Scientist: The binder covers a mostly helical surface of a Caudoviricetes HTH DNA binding domain protein, where aromatic side chains lie among charged and polar ones. It is a nanobody, and each chain is numbered sequentially, without an antibody scheme.

The target sequence is: MSKQTEIDKLKRRIETLVYENKFLKRENDRLVKKNERMRKKEEQRMKKAEEEEKKELAYFIKQQRTSLDLTRAELARSIGVSSSRLLNYEKGEGRLEGMKEVSEKINDFRKGKNKR

The starting binder is: QVQLVESGGGLVQAGGSLRLSCAVSGRTSDLKAYGWFRQAPGKEREFVAGIVTTYDLEYVADSAKGRFTISRDNAKNSVYLQMDSLKPEDTALYYCAASEKWRFSGIARVSEYNYWGQGTQVTVSS

Modelled complex:
């Protein structure tokens, strides 16, 4: 086999590998973009679900306070939170964890009041 | 596939107590809320009490406030309605209901509930 024939075979192998490399790189880029879109969609779904849960907790907090016939200051004192924080929670403004904690305290306060 | 079976109804004198039970079977992990409703003859079905499975947030209708308590036992897949200080106007067919939606603002609405029991009769004599 001549040196020129070996060179020609190596050139064709190089061209094949370059093409395969380009294809794999394009496929990798496509998959990365797909995964990023899927991750962003999931993040948006979770954010929307959290905002909806905060709206429901806000409704619960306000409904329970009015059902107990209490002012915001009276309820805030009874469950150990600031009146301004309770107002924000009734508007749906606050951290979800804090709104959950206050909701549970209101529920427990109501149960204790009903016993005696 | 979810099934609800109420029990514990009966005849009781005014001022008495009853405890209603609702046995829940099937795919219970998808259930987010339970409610008790009642229907007196010639009246619309009305909300009595509800509980959201997350944090056990409870809501009791004004007509039952201070007298009725809703609770659940997750280990037994059961929901309870403790009814104290019963009045003749509490006489009705009592239904257990369940929802796959976590929505407290709709807890009192019949349309929010996907599954219903057959009901248990409560009769309060004067």
């Amino acid at each position: 086999m001549s040196k020129q024939t070996e060179i020609d075979k190596l050139k064709r192998r190089i061209e094949t590998l370059v093409y395969e490399n380009k294809f794999l790189k394009r496929e990798n880029d496509r998959l990365v973009k797909k995964n990023e879109r899927m991750r962003k969609k999931e993040e948006q779904r979770m954010k929307k679900a959290e905002e909806e849960e905060k709206k429901e907790l806000a409704y619960f907090i306000k409904q329970q306070r009015t059902s107990l016939d209490l002012t915001r200051a009276e309820l805030a004192r009874s469950i150990g939170v600031s009146s301004s924080r309770l107002l924000n929670y009734e508007k749906g403004e606050g951290r979800l964890e804090g709104m959950k904690e206050v909701s549970e305290k209101i529920n427990d306060f109501r149960k204790g009041k009903n016993k005696r | 596939q979810v099934q609800l079976v109420e029990s514990g109804g009966g005849l009781v004198q005014a001022g008495g107590s009853l405890r209603l039970s609702c046995a829940v079977s099937g795919r219970t992990s998808d259930l987010k809320a339970y409610g008790w409703f009642r229907q007196a003859p010639g009246k619309e079905r009305e909300f009595v009490a509800g509980i959201v499975t997350t944090y056990d947030l409870e809501y009791v209708a004004d007509s039952a406030k201070g007298r009725f308590t809703i609770s659940r036992d997750n280990a037994k897949n059961s929901v309870y309605l403790q009814m104290d200080s019963l009045k003749p106007e509490d006489t009705a067919l009592y239904y257990c209901a369940a929802s796959e939606k976590w929505r407290f603002s709709g807890i009192a609405r019949v349309s929010e509930y996907n599954y219903w029991g057959q009901g248990t009769q409560v009769t309060v004599s004067s």

How do they meet?

Colleague: Every structure and every judgment of binding here comes from computation, with nothing measured. The binder's CDR2 reaches from target Glu53 and Phe60 across to Asn107 and Arg110, while CDR3 lies over target Glu56, Tyr59 and Phe60. Each variant is compared with the working design, meaning the best so far.

Scientist: What happens with p.Tyr55Asn, p.Phe104Pro and p.Ser105Thr in the binder?

Colleague: Tyr55 in CDR2 hydrogen-bonds to target Glu53 and Lys100. In CDR3, Phe104 and Ser105 both bond to target Glu56 and rest against its Tyr59. The result is a large predicted loss, with no reliable pose. Proline lacks a backbone NH and could disrupt the bonding to Glu56, though the three replacements cannot be separated.

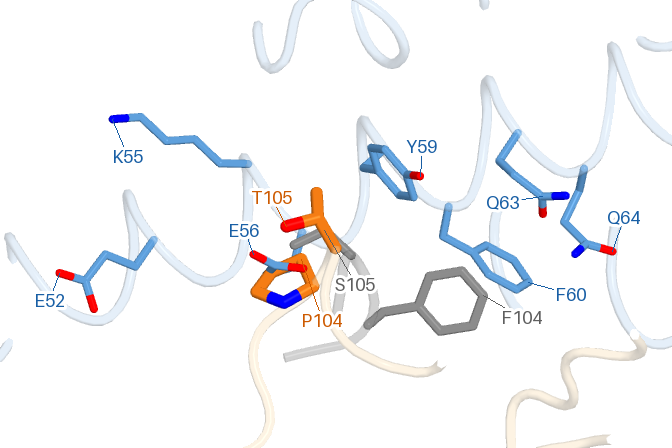
Replacements p.Phe104Pro and p.Ser105Thr are overlaid on the earlier pose near target Glu56, Tyr59 and Phe60, with old side chains gray, new ones orange and target residues blue. Each close-up shows one of several predicted models, with close polar atoms joined by dashes; the text goes by what most predictions agree on, which may be fewer bonds.

Scientist: And p.Thr53Val, p.Tyr55Leu and p.Trp102Ser?

Colleague: Thr53 in CDR2 has no lasting contact, Tyr55 leans on target Lys100 and Glu104, and Trp102 in CDR3 covers target Glu53, Glu56 and Leu57. This is a predicted loss, so the starting design stays. The variant cannot be placed confidently, which leaves no contacts to explain why.

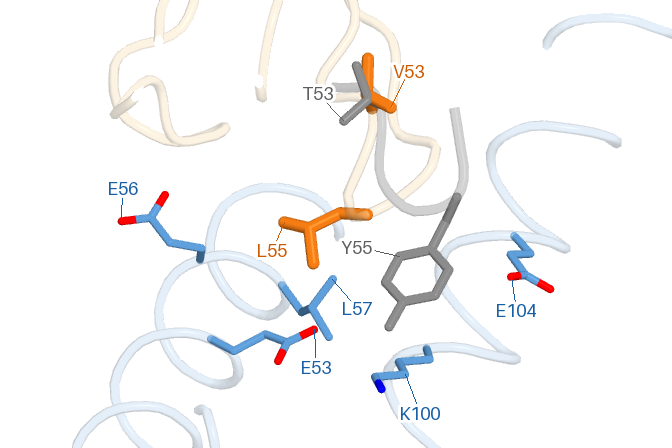
Replacements p.Tyr55Leu and p.Thr53Val are overlaid on the earlier pose near target Glu53, Lys100 and Glu104.

Scientist: Suppose p.Tyr55Leu and p.Trp102Ser come with p.Thr54Lys instead?

Colleague: The same two aromatic residues go, along with CDR2's Thr54, which has no regular partner. A predicted gain makes this the working design. Lys54 forms a salt bridge with target Glu53, despite the like charge of target Lys100 nearby. Leu55 keeps the packing and adds a backbone bond to target Asn107, while Ser102 makes no stable contact. Since the previous variant shares two replacements, the difference probably comes from the salt bridge, from keeping binder Thr53, or both.

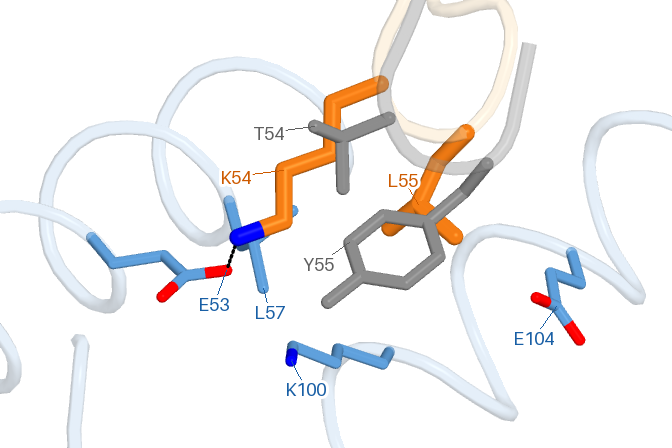
Replacements p.Tyr55Leu and p.Thr54Lys appear with target Glu53, Leu57, Lys100 and Glu104.

Scientist: What about p.Lys54His with p.Glu58Ser?

Colleague: Lys54 pairs with target Glu53, and Glu58, also in CDR2, pairs with target Arg110. Predicted binding is about level, and neither replacement is kept. His54 hydrogen-bonds to Glu53, and Ser58 to target Asn107 and Arg110, so hydrogen bonds may make up for the missing salt bridges.

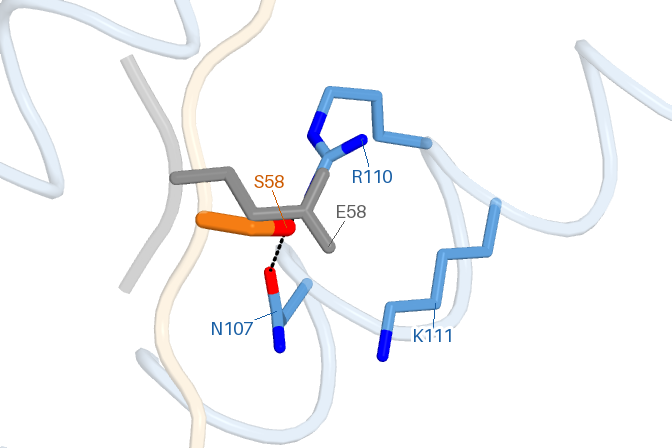
Replacement p.Glu58Ser is shown beside target Asn107, Arg110 and Lys111.

Scientist: How do p.Asp56Asn, p.Leu57Ile and p.Glu58Met fare?

Colleague: Along CDR2, Asp56 bonds through its backbone to target Asn107, Leu57 sits against target Phe60, and Glu58 holds its salt bridge. Together they bring a large predicted loss and an uncertain pose. Isoleucine branches next to the backbone and may fit Phe60 less well than leucine, but its effect is not isolated.

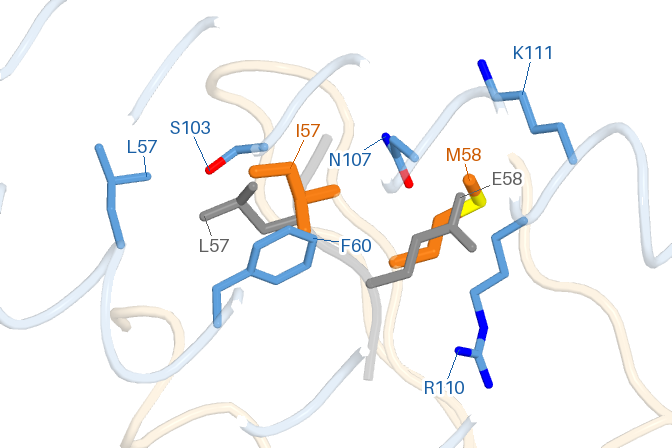
Replacements p.Glu58Met and p.Leu57Ile appear with target Phe60, Asn107 and Arg110.

Scientist: And p.Asp56Asn with p.Glu58Ile and p.Arg109Tyr?

Colleague: Asp56 meets target Asn107, Glu58 meets target Gln64 and Arg110, and Arg109 in CDR3 has no steady partner. The predicted loss is large, and no dependable pose emerges. Trading a salt bridge for a side chain branched near the backbone might be costly, or Arg109 might support the binder's own loop.

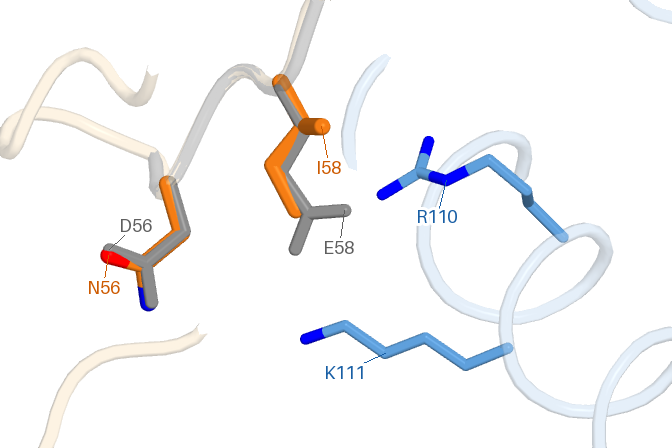
Replacements p.Glu58Ile and p.Asp56Asn are overlaid on the earlier pose near target Arg110 and Lys111.

Scientist: What do p.Leu55Met and p.Tyr59Thr do?

Colleague: Leu55 lies against target Lys100 and Glu104, and binder Tyr59 in CDR2 against target Gln63. The prediction hardly moves, so the working design stands. Met55 reproduces leucine's contacts, Thr59 hydrogen-bonds to Gln63, and framework Lys65 gains a salt bridge to target Asp69. Both new side chains seem able to serve the existing partners.

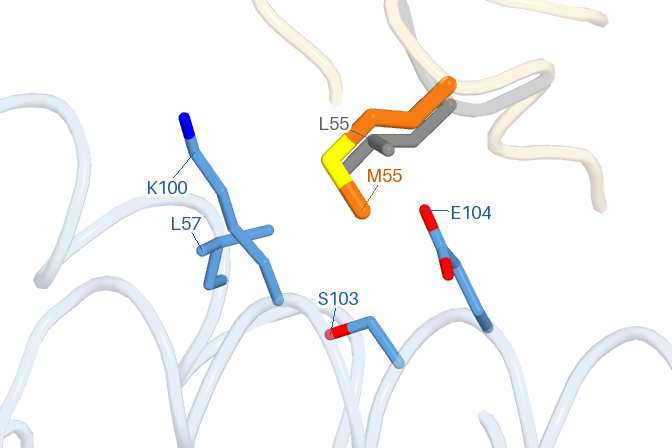
Replacement p.Leu55Met is shown among target Leu57, Lys100, Ser103 and Glu104.

Scientist: How about p.Leu57Phe, p.Arg103Pro and p.Phe104Ser?

Colleague: Binder Leu57 contacts target Phe60, Arg103 in CDR3 only grazes target Glu56, and Phe104 spans target Tyr59, Phe60 and Gln63. This gives a large predicted loss, without a trustworthy pose. A ring at position 57 could crowd Phe60, and proline could distort CDR3.

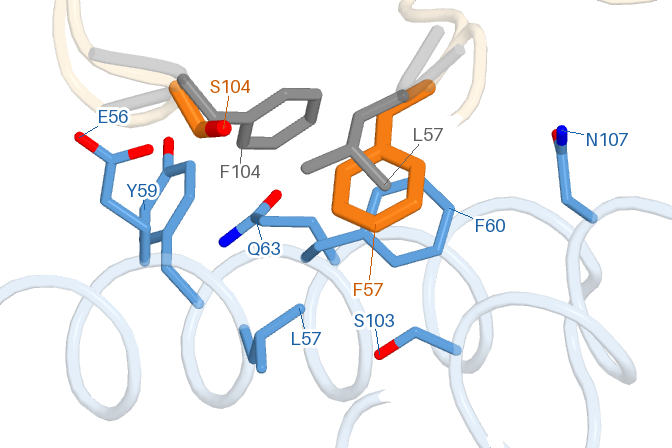
Replacements p.Leu57Phe and p.Phe104Ser appear with target Glu56, Tyr59, Phe60 and Gln63.

Scientist: What of p.Asp56Asn, p.Glu58Leu and p.Phe104Ser?

Colleague: Asp56 has its backbone bond to target Asn107, Glu58 its bridge to target Arg110, and Phe104 its place on the aromatic patch. The outcome is a predicted gain, and all three enter the working design. The pose shifts: Asn56 hydrogen-bonds to target Glu104, Leu58 rests on Asn107, and Ser104 adds a hydrogen bond to target Glu56. Leu55 now reaches target Glu53 and Leu57.

Removing a negative charge near Glu104 plausibly helps. Yet Asn56 and Ser104 also occur in variants with large predicted losses, so the combination seems to matter.

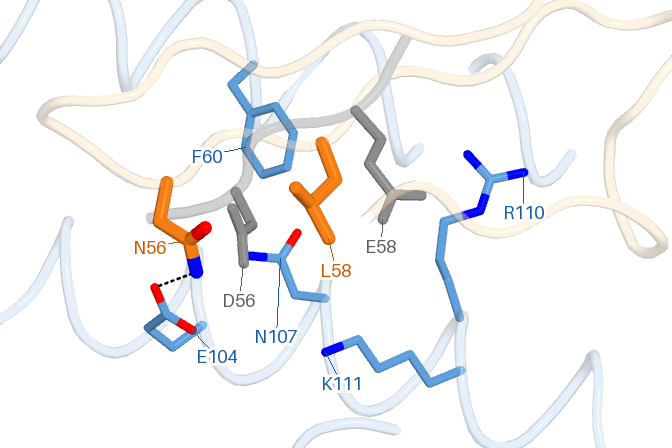
Replacements p.Glu58Leu and p.Asp56Asn are shown with target Phe60, Glu104, Asn107 and Arg110.

Scientist: What follows from p.Asp30Ser and p.Glu112Leu?

Colleague: Neither Asp30 in CDR1 nor Glu112 in CDR3 consistently touches the target. Predicted binding is essentially unchanged, and the pair is set aside. The new residues make no lasting contact either, which probably accounts for it.

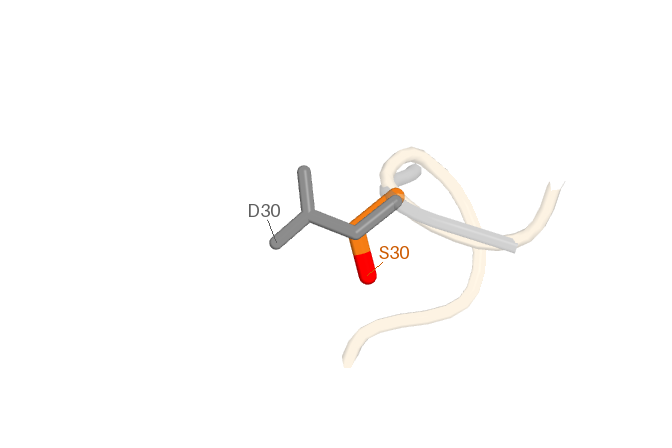
Replacement p.Asp30Ser is shown with no target residue close enough to draw.

Scientist: And p.Leu58Thr with p.Ser105Asn?

Colleague: Leu58 touches target Asn107 and makes a backbone bond to target Gln64, while Ser105 rests on target Tyr59. Here there is a predicted loss. Asn105 keeps its contact, but Thr58 exchanges leucine's contacts for a hydrogen bond to target Arg110. Asn56 loses its bonds, and framework Phe68 its backbone bond to target Asn114. The new bond apparently cannot offset that loosening.

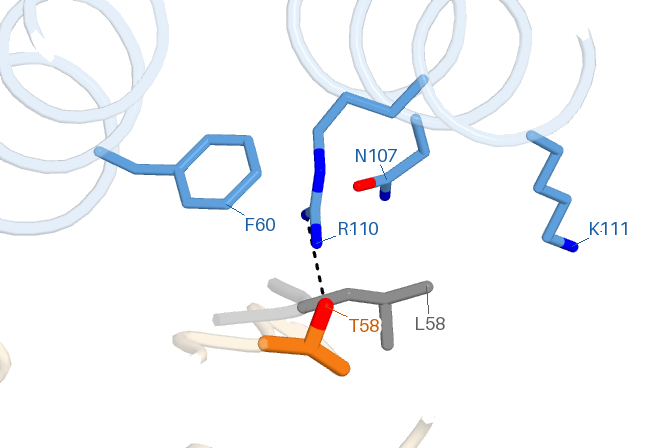
Replacement p.Leu58Thr appears beside target Phe60, Asn107 and Arg110.

Scientist: Where do p.Leu55Phe, p.Asn56Ile and p.Leu58Ile lead?

Colleague: Leu55 nestles among target Glu53, Leu57 and Lys100, Asn56 bonds to target Glu104, and Leu58 lies on target Asn107. A large predicted loss follows. Phe55 keeps the same partners, but Ile56 cannot make a side-chain hydrogen bond, and Ile58 no longer lies on Asn107. The backbone bonds at both positions survive, suggesting that the side chains matter too.

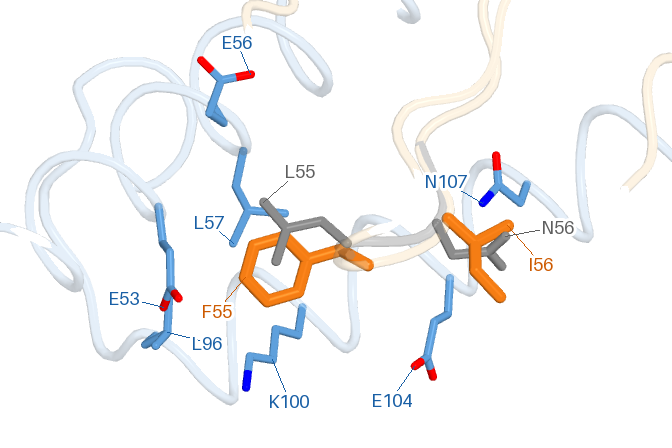
Replacements p.Leu55Phe and p.Asn56Ile are shown with target Glu53, Lys100, Glu104 and Asn107.

Scientist: What happens with p.Tyr59Val and p.Ser102Thr?

Colleague: In the current pose, binder Tyr59 spreads over target Tyr59, Phe60 and Gln63, whereas Ser102 has no stable partner. The variant shows a large predicted loss and cannot be reliably placed. Valine may be too small to cover that patch. Threonine is tolerated at 59 in an earlier variant, but it offers a hydrogen bond and comes before the pose shift.

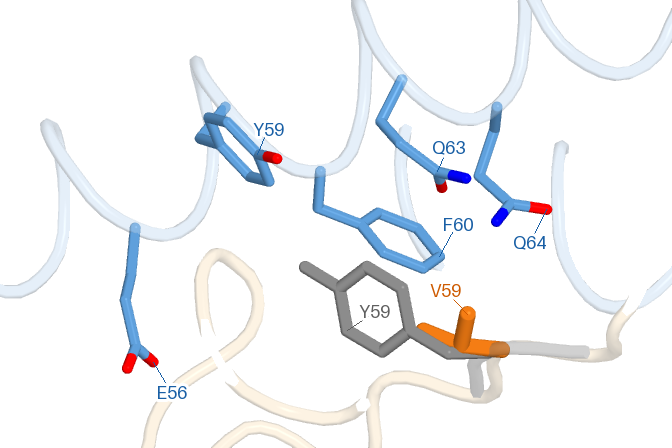
Replacement p.Tyr59Val appears with target Tyr59, Phe60 and Gln63.

Scientist: And the pair p.Leu55Val and p.Leu57Val?

Colleague: Leu55 contacts target Glu53, Leu57 and Lys100, and binder Leu57 contacts target Glu56 and Phe60. Shortening both produces a large predicted loss. Val55 misses Lys100, and Val57 misses Glu56. Lys54's salt bridge also goes, as do the bonds to target Glu104 and Gln64. Leucine's reach probably helps seat the whole loop.

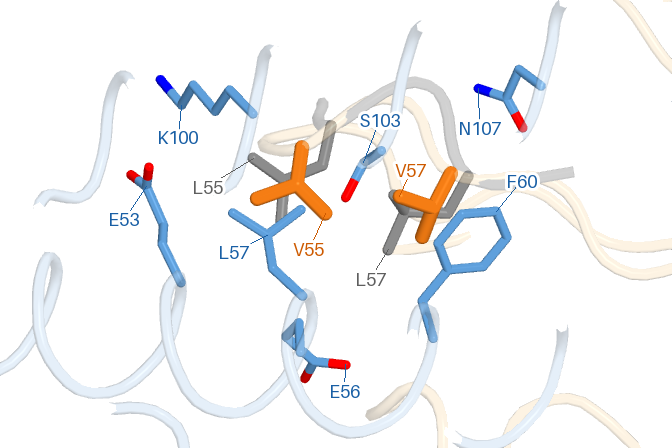
Replacements p.Leu55Val and p.Leu57Val are shown with target Glu53, Glu56, Phe60 and Lys100.

Scientist: How do p.Leu57Ala, p.Leu58Phe and p.Ser104Thr turn out?

Colleague: The two leucines rest on target Phe60 and Asn107 respectively, and Ser104 bonds to target Glu56. They come out as a large predicted loss, with the pose unresolved. Alanine could leave a gap while the two larger residues crowd their neighbors, though no contacts confirm that.

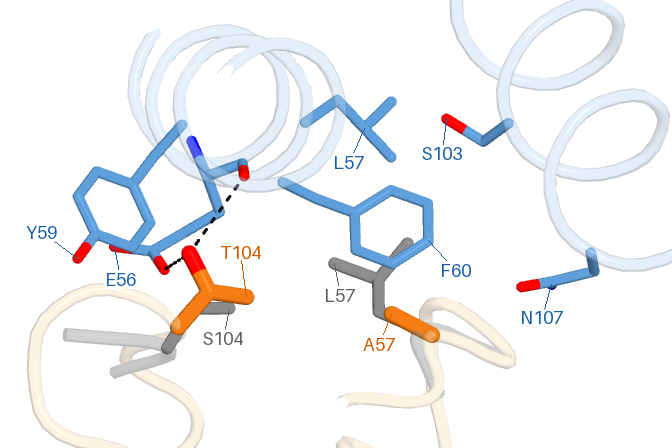
Replacements p.Ser104Thr and p.Leu57Ala appear with target Glu56, Tyr59 and Phe60.

Scientist: What about p.Asp30Ser with p.Thr53Trp?

Colleague: Neither Asp30 nor Thr53 holds a steady contact with the target. This variant is a predicted gain and becomes the working design. Ser30 and Trp53 also lack steady partners, so the contacts do not explain it. Because Ser30 appears in a neutral variant, tryptophan is the likelier contributor, perhaps by bracing CDR2, but it is never tried alone.

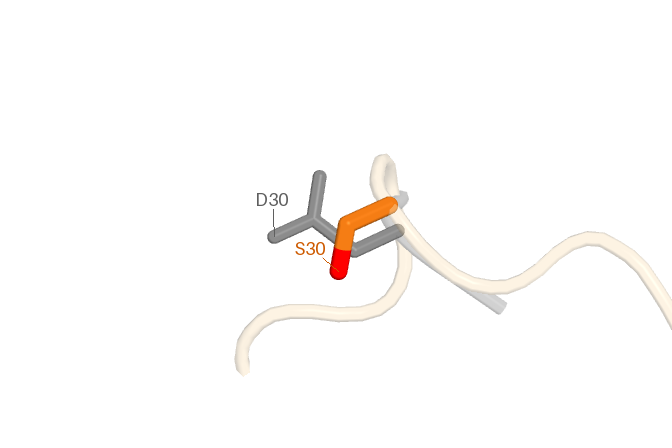
Replacement p.Asp30Ser is shown without target residues, none being near enough to draw.

Scientist: And p.Leu57Ile, p.Leu58Val and p.Tyr59His?

Colleague: Binder Leu57 and Tyr59 share target Phe60, and Leu58 meets target Gln64 and Asn107. With a large predicted loss, the working design stays as it is. No convincing pose is found. Adjacent residues branching near the backbone, plus a smaller and more polar ring, may spoil this segment's fit.

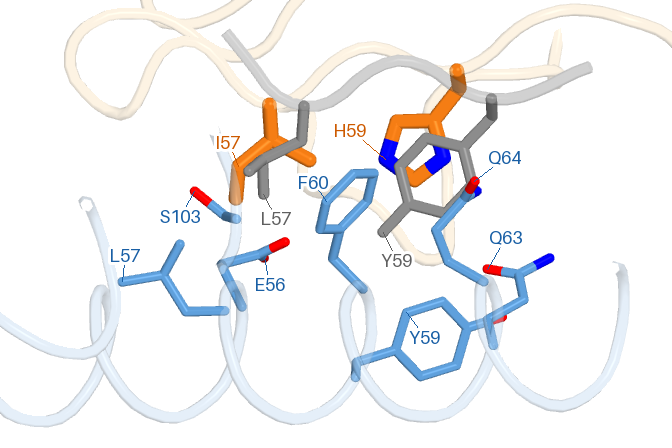
Replacements p.Leu57Ile and p.Tyr59His appear with target Glu56, Tyr59, Phe60 and Gln63.

Scientist: Which design is best overall?

Colleague: The one carrying p.Asp30Ser, p.Thr53Trp, p.Thr54Lys, p.Tyr55Leu, p.Asp56Asn, p.Glu58Leu, p.Trp102Ser and p.Phe104Ser. It shows a large predicted gain over the start, with a confidently modelled interface.

Its sequence is: QVQLVESGGGLVQAGGSLRLSCAVSGRTSSLKAYGWFRQAPGKEREFVAGIVWKLNLLYVADSAKGRFTISRDNAKNSVYLQMDSLKPEDTALYYCAASEKSRSSGIARVSEYNYWGQGTQVTVSS

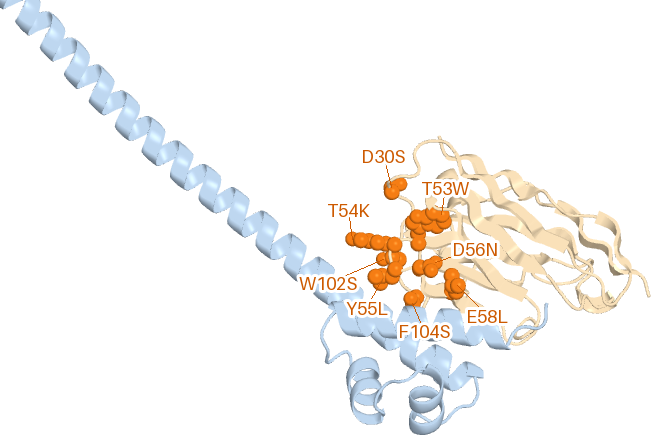
The whole final complex is shown with the target pale blue, the binder pale orange and side chains that differ from the start as orange spheres.

Scientist: So what does this target want from a binder?

Colleague: The predictions favor an interface carried by binder positions 54 to 59. That means a positive or hydrogen-bonding residue at 54 for target Glu53, a flexible hydrophobic one such as leucine at 55, and a neutral amide at 56 for target Glu104. Leucines at 57 and 58 suit target Phe60 and Asn107, and tyrosine at 59 covers the aromatic patch. In CDR3, small serines at 104 and 105 suit target Glu56 and Tyr59, while the framework adds bonds to target Ser67 and Asn114.

They disfavor proline at binder positions 103 and 104, and valine, isoleucine or threonine where tried across 55 to 58. Every variant replacing binder Leu57 is a large predicted loss. All of these replacements come in groups, so the cautions rest on recurring patterns, and the clearest is to keep leucine against the target's Phe60.